# Tuning a minibinder against ThiS

Our starting design was a 91-residue minibinder with helices and strands, and the predictions could not settle on where it sat against its target. That target was ThiS, a sulfur carrier protein from Gammaproteobacteria. Every structure and outcome here was computed, and none was measured in an experiment.

Target sequence: MQLYVNDEPVQSEHSTLTELLNSIVSAEQRVAVAVNQQVVPRSQWSECLLKDNDRIDIFESIAGG

Starting binder sequence: SLSLLEFARRAKEQQKKRGKKRFAVVADLDDPKNIYSEEEKERIKEIARRAYEKLKNDPDMLGHLYSKDENLIILLFANEKMMDKFIKVLQ

The predicted pose of the binder on its target:
């Protein structure tokens, strides 16, 4: 399916947000994610189904110190 | 611990460094590198909400996103000028 990740076209075979994120975000990064401008909580990533032409914005969170 | 103003300033530096099209302040108050009391987390969320309310009529103030399940604040801006305006409101 065709996705747009941080405004870049991405061809993905993954159907859940968790699967997509596991493929493109390293384990040491802490990120926040919005799908079509709606935040998807970390607890809901595995239940978030992706559809063709979804826009996914990945935000690296700011750590203290 | 960082204030919301400090999050916004660091987010601006990070956005310039990464060259992203969208300008955002992302504060994850549950990140273990951030040491906040629950009272501090609620105070920061209220400050963000109030700043957004002051600016929401500007078309370049794109949104205030939050999650009930996380202490996560996301503020979205159309451009750097709007991000600067948000920073100014926090001062």
């Amino acid at each position: 399916m065709q996705l747009y990740v941080n405004d870049e076209p991405v061809q993905s075979e993954h159907s859940t947000l968790t699967e997509l994120l596991n493929s493109i975000v390293s384990a040491e990064q802490r990120v926040a994610v919005a799908v079509n401008q709606q935040v998807v909580p970390r607890s809901q990533w595995s239940e978030c189904l992706l559809k063709d032409n979804d826009r996914i914005d990945i935000f690296e969170s700011i750590a203290g110190g | 611990s960082l204030s919301l103003l400090e999050f916004a300033r660091r987010a601006k530096e990070q956005q310039k460094k990464r060259g992203k099209k969208r300008f955002a302040v992302v504060a994850d108050l549950d990140d273990p590198k951030n040491i906040y009391s629950e009272e501090e987390k609620e105070r920061i969320k209220e400050i963000a909400r109030r700043a957004y309310e002051k600016l929401k009529n500007d078309p370049d103030m794109l949104g205030h996103l939050y999650s009930k399940d996380e202490n996560l604040i996301i503020l979205l801006f159309a451009n750097e000028k709007m991000m600067d305006k948000f920073i100014k409101v926090l001062q």

Each mutant was made from the best design so far and compared with it. Mutations were always in the binder, and target residues are identified as such.

## I74K

We began with I74K, in the third strand, and predicted affinity was lower. Neither design had a reliable placement, so contacts could not explain the loss. One possibility is that a long, charged lysine poorly suited a site that had held a branched, nonpolar side chain.

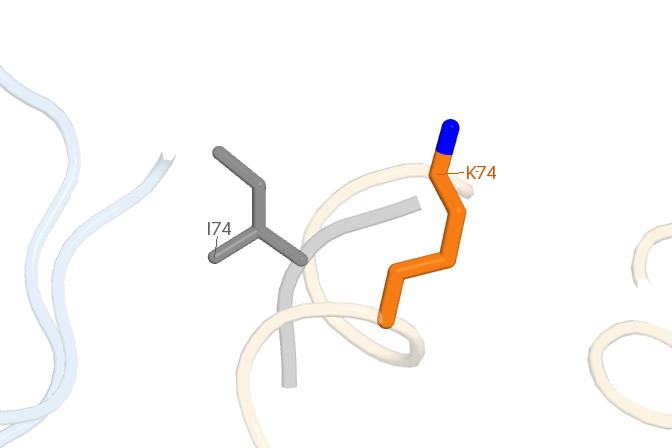
I74K, with the old binder laid onto the new pose, the old side chain gray and the new one orange; target residues, blue in close-ups, are too distant to be drawn here. The close-ups each come from a single predicted structure, whose polar contacts are dashed; the discussion ignores those that don't recur across predictions.

## R18Y and L76V

Pairing R18Y in the first helix with L76V in the third strand was predicted to be harmless, but brought no gain. One mutation exchanged a charge for an aromatic ring, and the other shortened a hydrophobic side chain. The binder's position remained uncertain, and neither was kept.

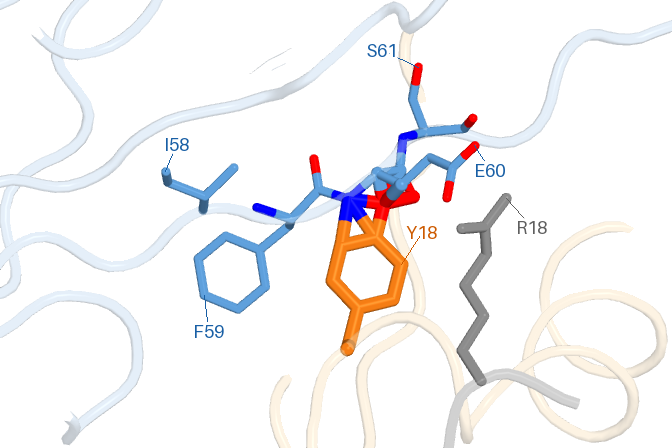
R18Y, with the old binder laid onto the new pose, beside target I58, F59, E60 and S61.

## A24V and N34Y

With A24V and N34Y, predicted affinity stayed about the same. This mutant could be placed on ThiS: V24, in the first strand, rested against target F59, while the loop residue Y34 grazed target A63 and G64. Those contacts brought no evident advantage, so the starting design stood.

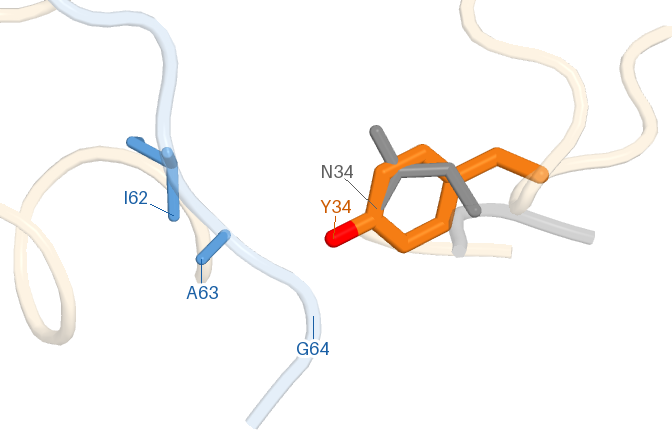
N34Y near target I62, A63 and G64.

## R10P and N34G

The mutant carrying R10P and N34G roughly matched the starting design in silico. Proline tends to disrupt a helix, such as the one holding position 10, and glycine tends to loosen a loop. Without a dependable pose, neither effect could be traced to the interface, and both mutations were set aside.

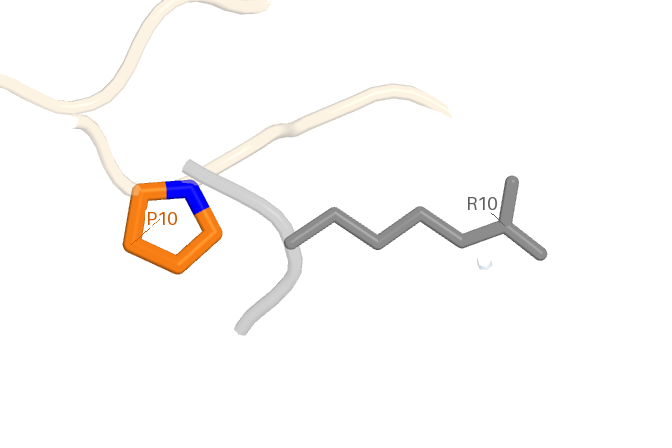
R10P, with the old binder laid onto the new pose and no target residue near enough to draw.

## R18F

R18F left predicted affinity essentially unchanged. Like the earlier tyrosine, phenylalanine put a ring in place of a positive charge on the first helix, and again no clear placement emerged. Arginine stayed.

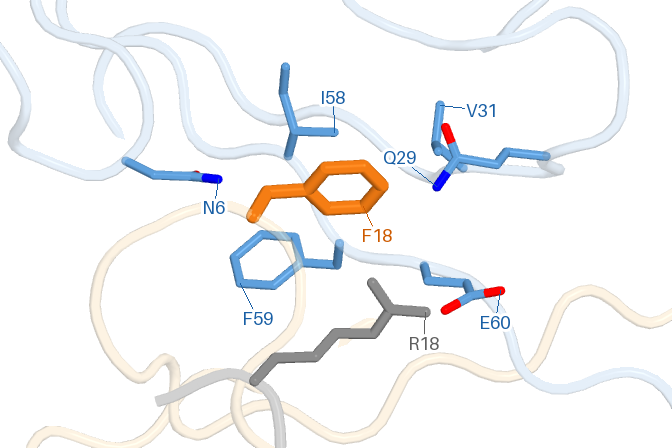
R18F, with the old binder laid onto the new pose, beside target N6, Q29, V31, I58, F59 and E60.

## K21A and V26I

Together, K21A and V26I were predicted to be harmful. The first removed a loop charge, and the second enlarged a side chain on the first strand. There were no trustworthy contacts to compare and no way to divide the blame. Both were dropped.

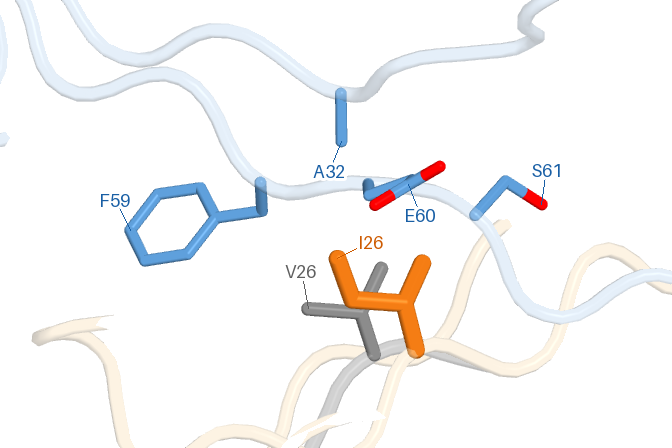
V26I among target A32, F59, E60 and S61.

## R10M and Y66G

Combining R10M with Y66G was predicted to be neutral. Unlike its parent, the mutant had a definable interface, where M10 on the first helix leaned against target I62 and G66 in the second strand just brushed target V39. Methionine against isoleucine was a reasonable hydrophobic match, but the pair was not carried forward.

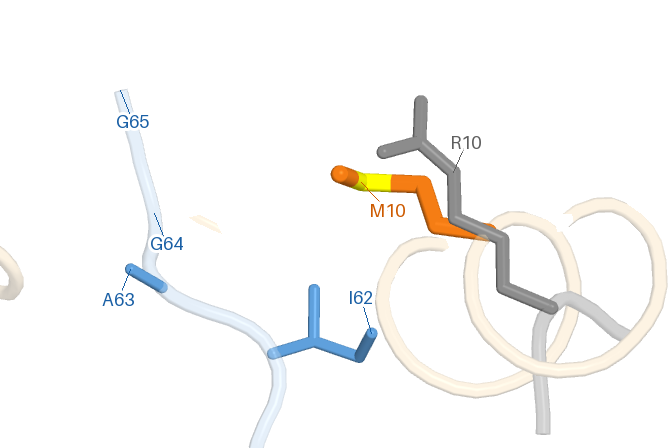
R10M beside target I62, A63, G64 and G65.

## K33T

The loop mutant K33T outperformed the starting design in silico. The binder now took a defined position, with T33 lying against target G64 and hydrogen bonding to its backbone. Glycine leaves its backbone accessible, so a short polar side chain may have helped anchor the target's tail. This became the best design so far.

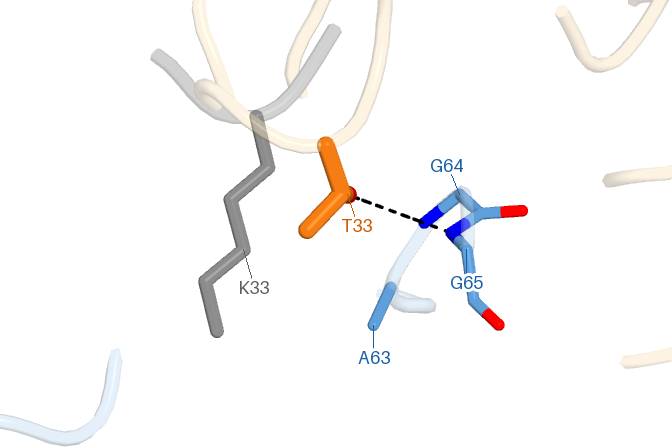
K33T beside target A63, G64 and G65.

## K20Y and T33K

Next came K20Y with T33K, and predicted affinity was far higher. K20, in a loop, had hydrogen bonded to target N6 and the backbone of target I58; Y20 instead lay against target N6 and F59. K33 still touched target G64, without threonine's hydrogen bond. Elsewhere, binder V26 met target F59, and binder E70 gained packing and a backbone hydrogen bond with target R30.

Notice that T33K restored the original lysine, leaving K20Y as the only difference from the start. The gain over the starting design therefore belonged to tyrosine, probably because its ring suited the aromatic surface of target F59. This mutant became the best design so far.

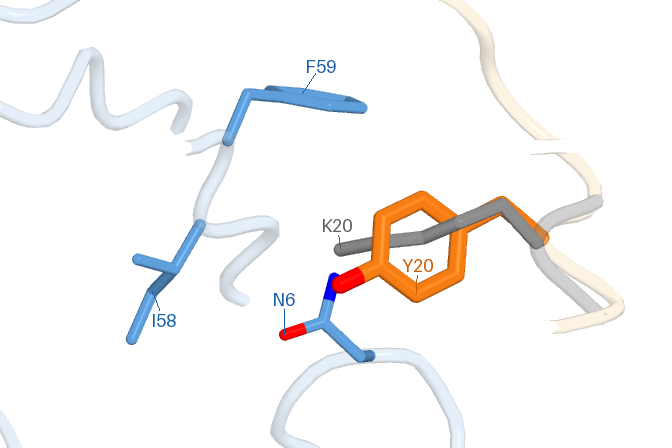
K20Y against target N6, I58 and F59.

## D69N

D69N was predicted to be very harmful. D69, in a loop, had only skimmed target S43, yet with asparagine the binder could no longer be placed reliably. So faint a contact did not explain so large a loss. The charge may have supported the loop's shape, and aspartate was retained.

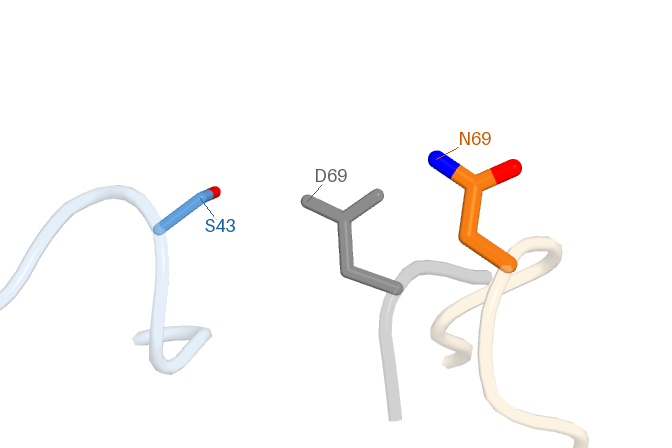
D69N near target S43, with the mutant laid onto the earlier design's pose.

## F7Y and D28E

Predicted affinity fell with F7Y and D28E. On the first helix, Y7 met target I62 as phenylalanine had. On the first strand, E28 preserved the salt bridge to target R30, added packing there and on target S61, and formed hydrogen bonds to S61 and, backbone to backbone, to target I62. Binder Q14 also gained a hydrogen bond to target E60.

However, binder V26 left target F59, and binder E70 lost its packing and salt bridge with target R30. Those losses may have outweighed the additions, though neither mutation was tested alone. Neither was kept.

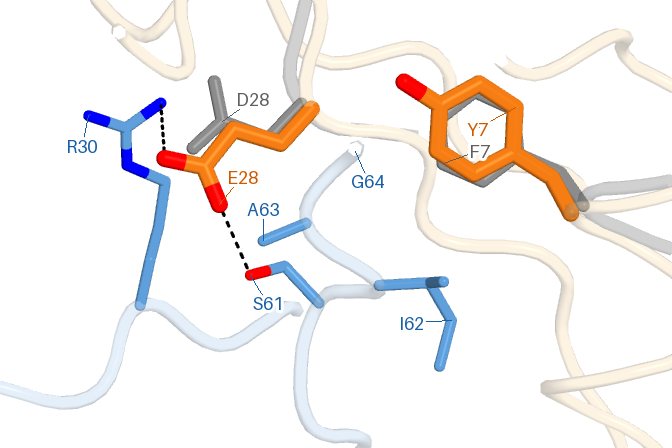
D28E and F7Y with target R30, S61, I62, A63 and G64.

## F7W and E70Q

The F7W and E70Q mutant underperformed badly in silico and was discarded. The larger W7 reached target A63 as well as I62, but binder A11 lost its contact with I62. In its loop, E70 had touched target R30 and R42, holding R30 through a salt bridge and a backbone hydrogen bond; Q70 made no lasting contact. Binder L72 also left R30, although binder D31 formed a salt bridge there. Extra bulk, lost charge or both could have been responsible.

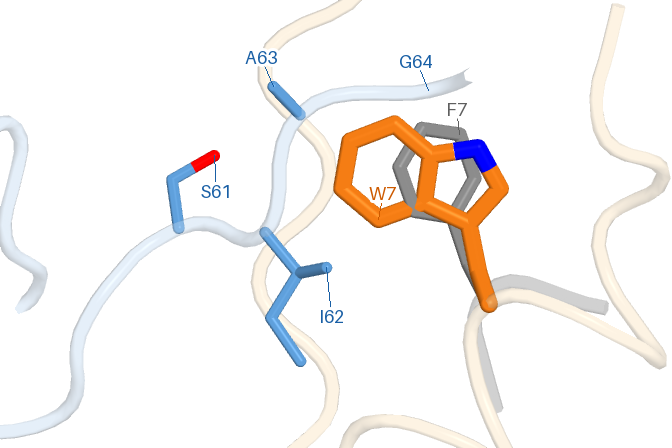
F7W beside target S61, I62, A63 and G64.

## Y20R

Y20R lowered predicted affinity. Arginine still lay against target N6 and F59, and it recovered the hydrogen bonds that lysine had made. But binder V26 lost target F59, and binder E70 lost its packing and backbone hydrogen bond with target R30. The ring seemed to support the wider interface better than a flexible, charged chain did, so tyrosine stayed.

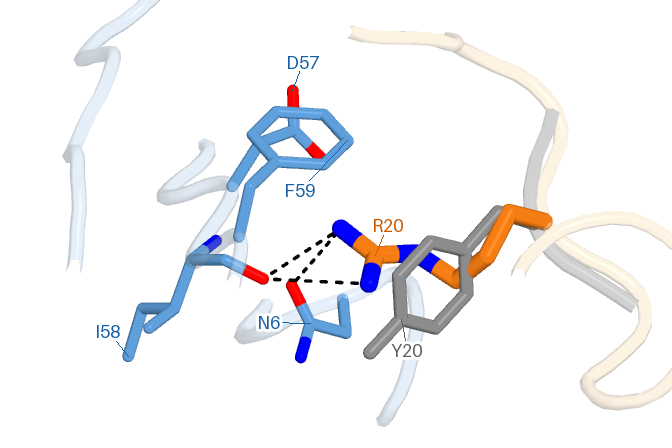
Y20R with target N6, D57, I58 and F59.

## F7I and I74T

F7I and I74T were jointly predicted to be helpful. Both smaller side chains kept their predecessors' partners: target I62 for I7, and target A32 and V39 for T74. Binder D28 now nestled against target R30, while binder E70 gave up packing there and hydrogen bonded to the backbone of target R42.

Perhaps the reduced bulk let the surfaces settle together, although neither mutation could be credited alone. Unlike the lysine tried at position 74, threonine was uncharged and preserved isoleucine's branching. The pair was carried forward in the best design so far.

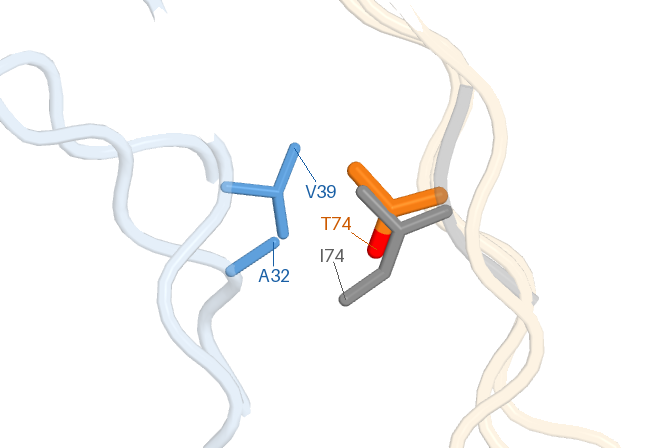
I74T against target A32 and V39.

## L2V and L65P

With L2V and L65P, predicted affinity was far lower. Near the binder's amino terminus, V2 maintained leucine's contact with target G64. In the second strand, L65 had covered target V39 and P41, whereas P65 held no stable contact. Binder K21, V26 and D31 also lost interactions with target D7, F59 and G64, respectively. Proline, which lacks the backbone hydrogen used in strand pairing, was the likelier culprit, but its effect was not isolated. Both leucines remained.

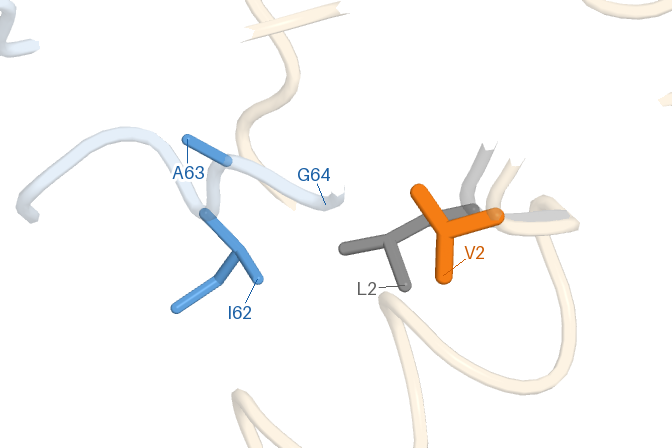
L2V near target I62, A63 and G64.

## Y20Q

Y20Q underperformed the best design so far by a wide margin in silico. Glutamine touched target F59 but no longer N6. Binder V26 again parted from F59, and binder D31 lost its hydrogen bond to the backbone of target G64. Alongside lysine and arginine, this suggested that flexible polar chains could not replace the broad ring, and Y20 was kept.

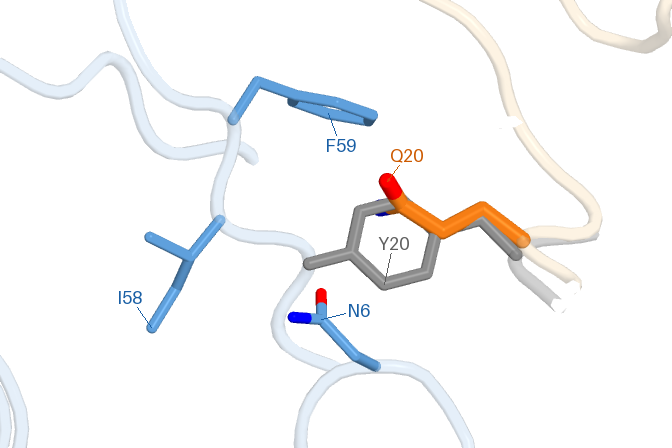
Y20Q beside target N6, I58 and F59.

## K33R

K33R was predicted to be harmful, despite preserving the charge. K33 had rested against target G64 and shared a backbone hydrogen bond with target G65; R33 lay against target A63 instead. Binder D31 and N34 lost interactions with G64 too. The bulkier end of arginine may have shifted the loop along the target's tail, and the mutation was not adopted.

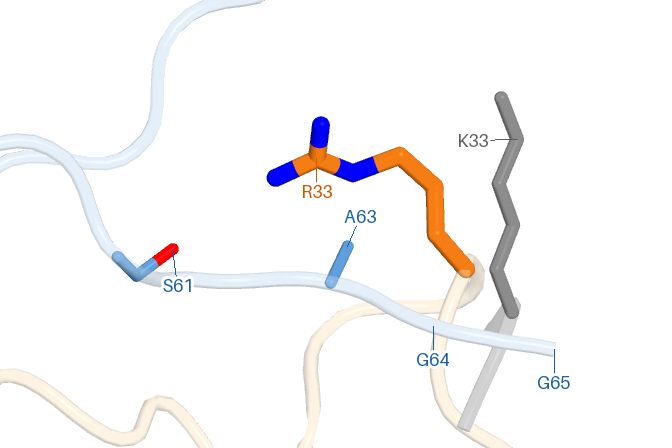
K33R with target S61, A63, G64 and G65.

## The resulting design: F7I, K20Y and I74T

The best design overall carried F7I, K20Y and I74T. It far outperformed the start in silico and had a confidently predicted interface.

Final binder sequence: SLSLLEIARRAKEQQKKRGYKRFAVVADLDDPKNIYSEEEKERIKEIARRAYEKLKNDPDMLGHLYSKDENLITLLFANEKMMDKFIKVLQ

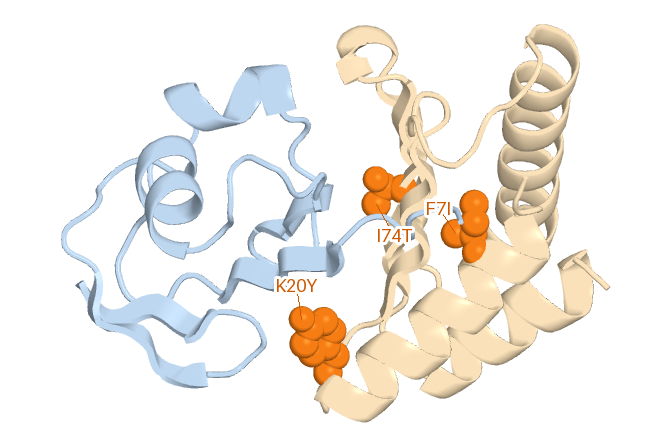
The whole final complex, with the target pale blue, the binder pale orange and the side chains that differ from the start as orange spheres.

So what did ThiS want from a binder? Most clearly, the predictions favored tyrosine at binder position 20, against target N6 and F59, with binder A24, V26 and L76 also gathered around F59. Binder I7, R10 and A11 covered target I62, while V26 paired with its backbone. Compact, branched side chains at binder positions 7 and 74 were favored as a pair, with T74 and L65 meeting the hydrophobic patch around target V39.

Around that packing, the favored design matched charges: binder R18 with target E60, binder R22 with target D7 and D57, and binder D28 with target R30. It retained acidic D69 and E70, and held the target's terminal glycines through binder D31, K33 and N34.

The predictions argued against flexible polar chains at binder position 20, arginine at 33, asparagine at 69 and lysine at 74. With less certainty, because they came in pairs, they also disfavored larger rings at 7, glutamate at 28, proline at 65 and glutamine at 70. Extra hydrogen bonds were not rewarded when they came with lost packing around target F59 and R30.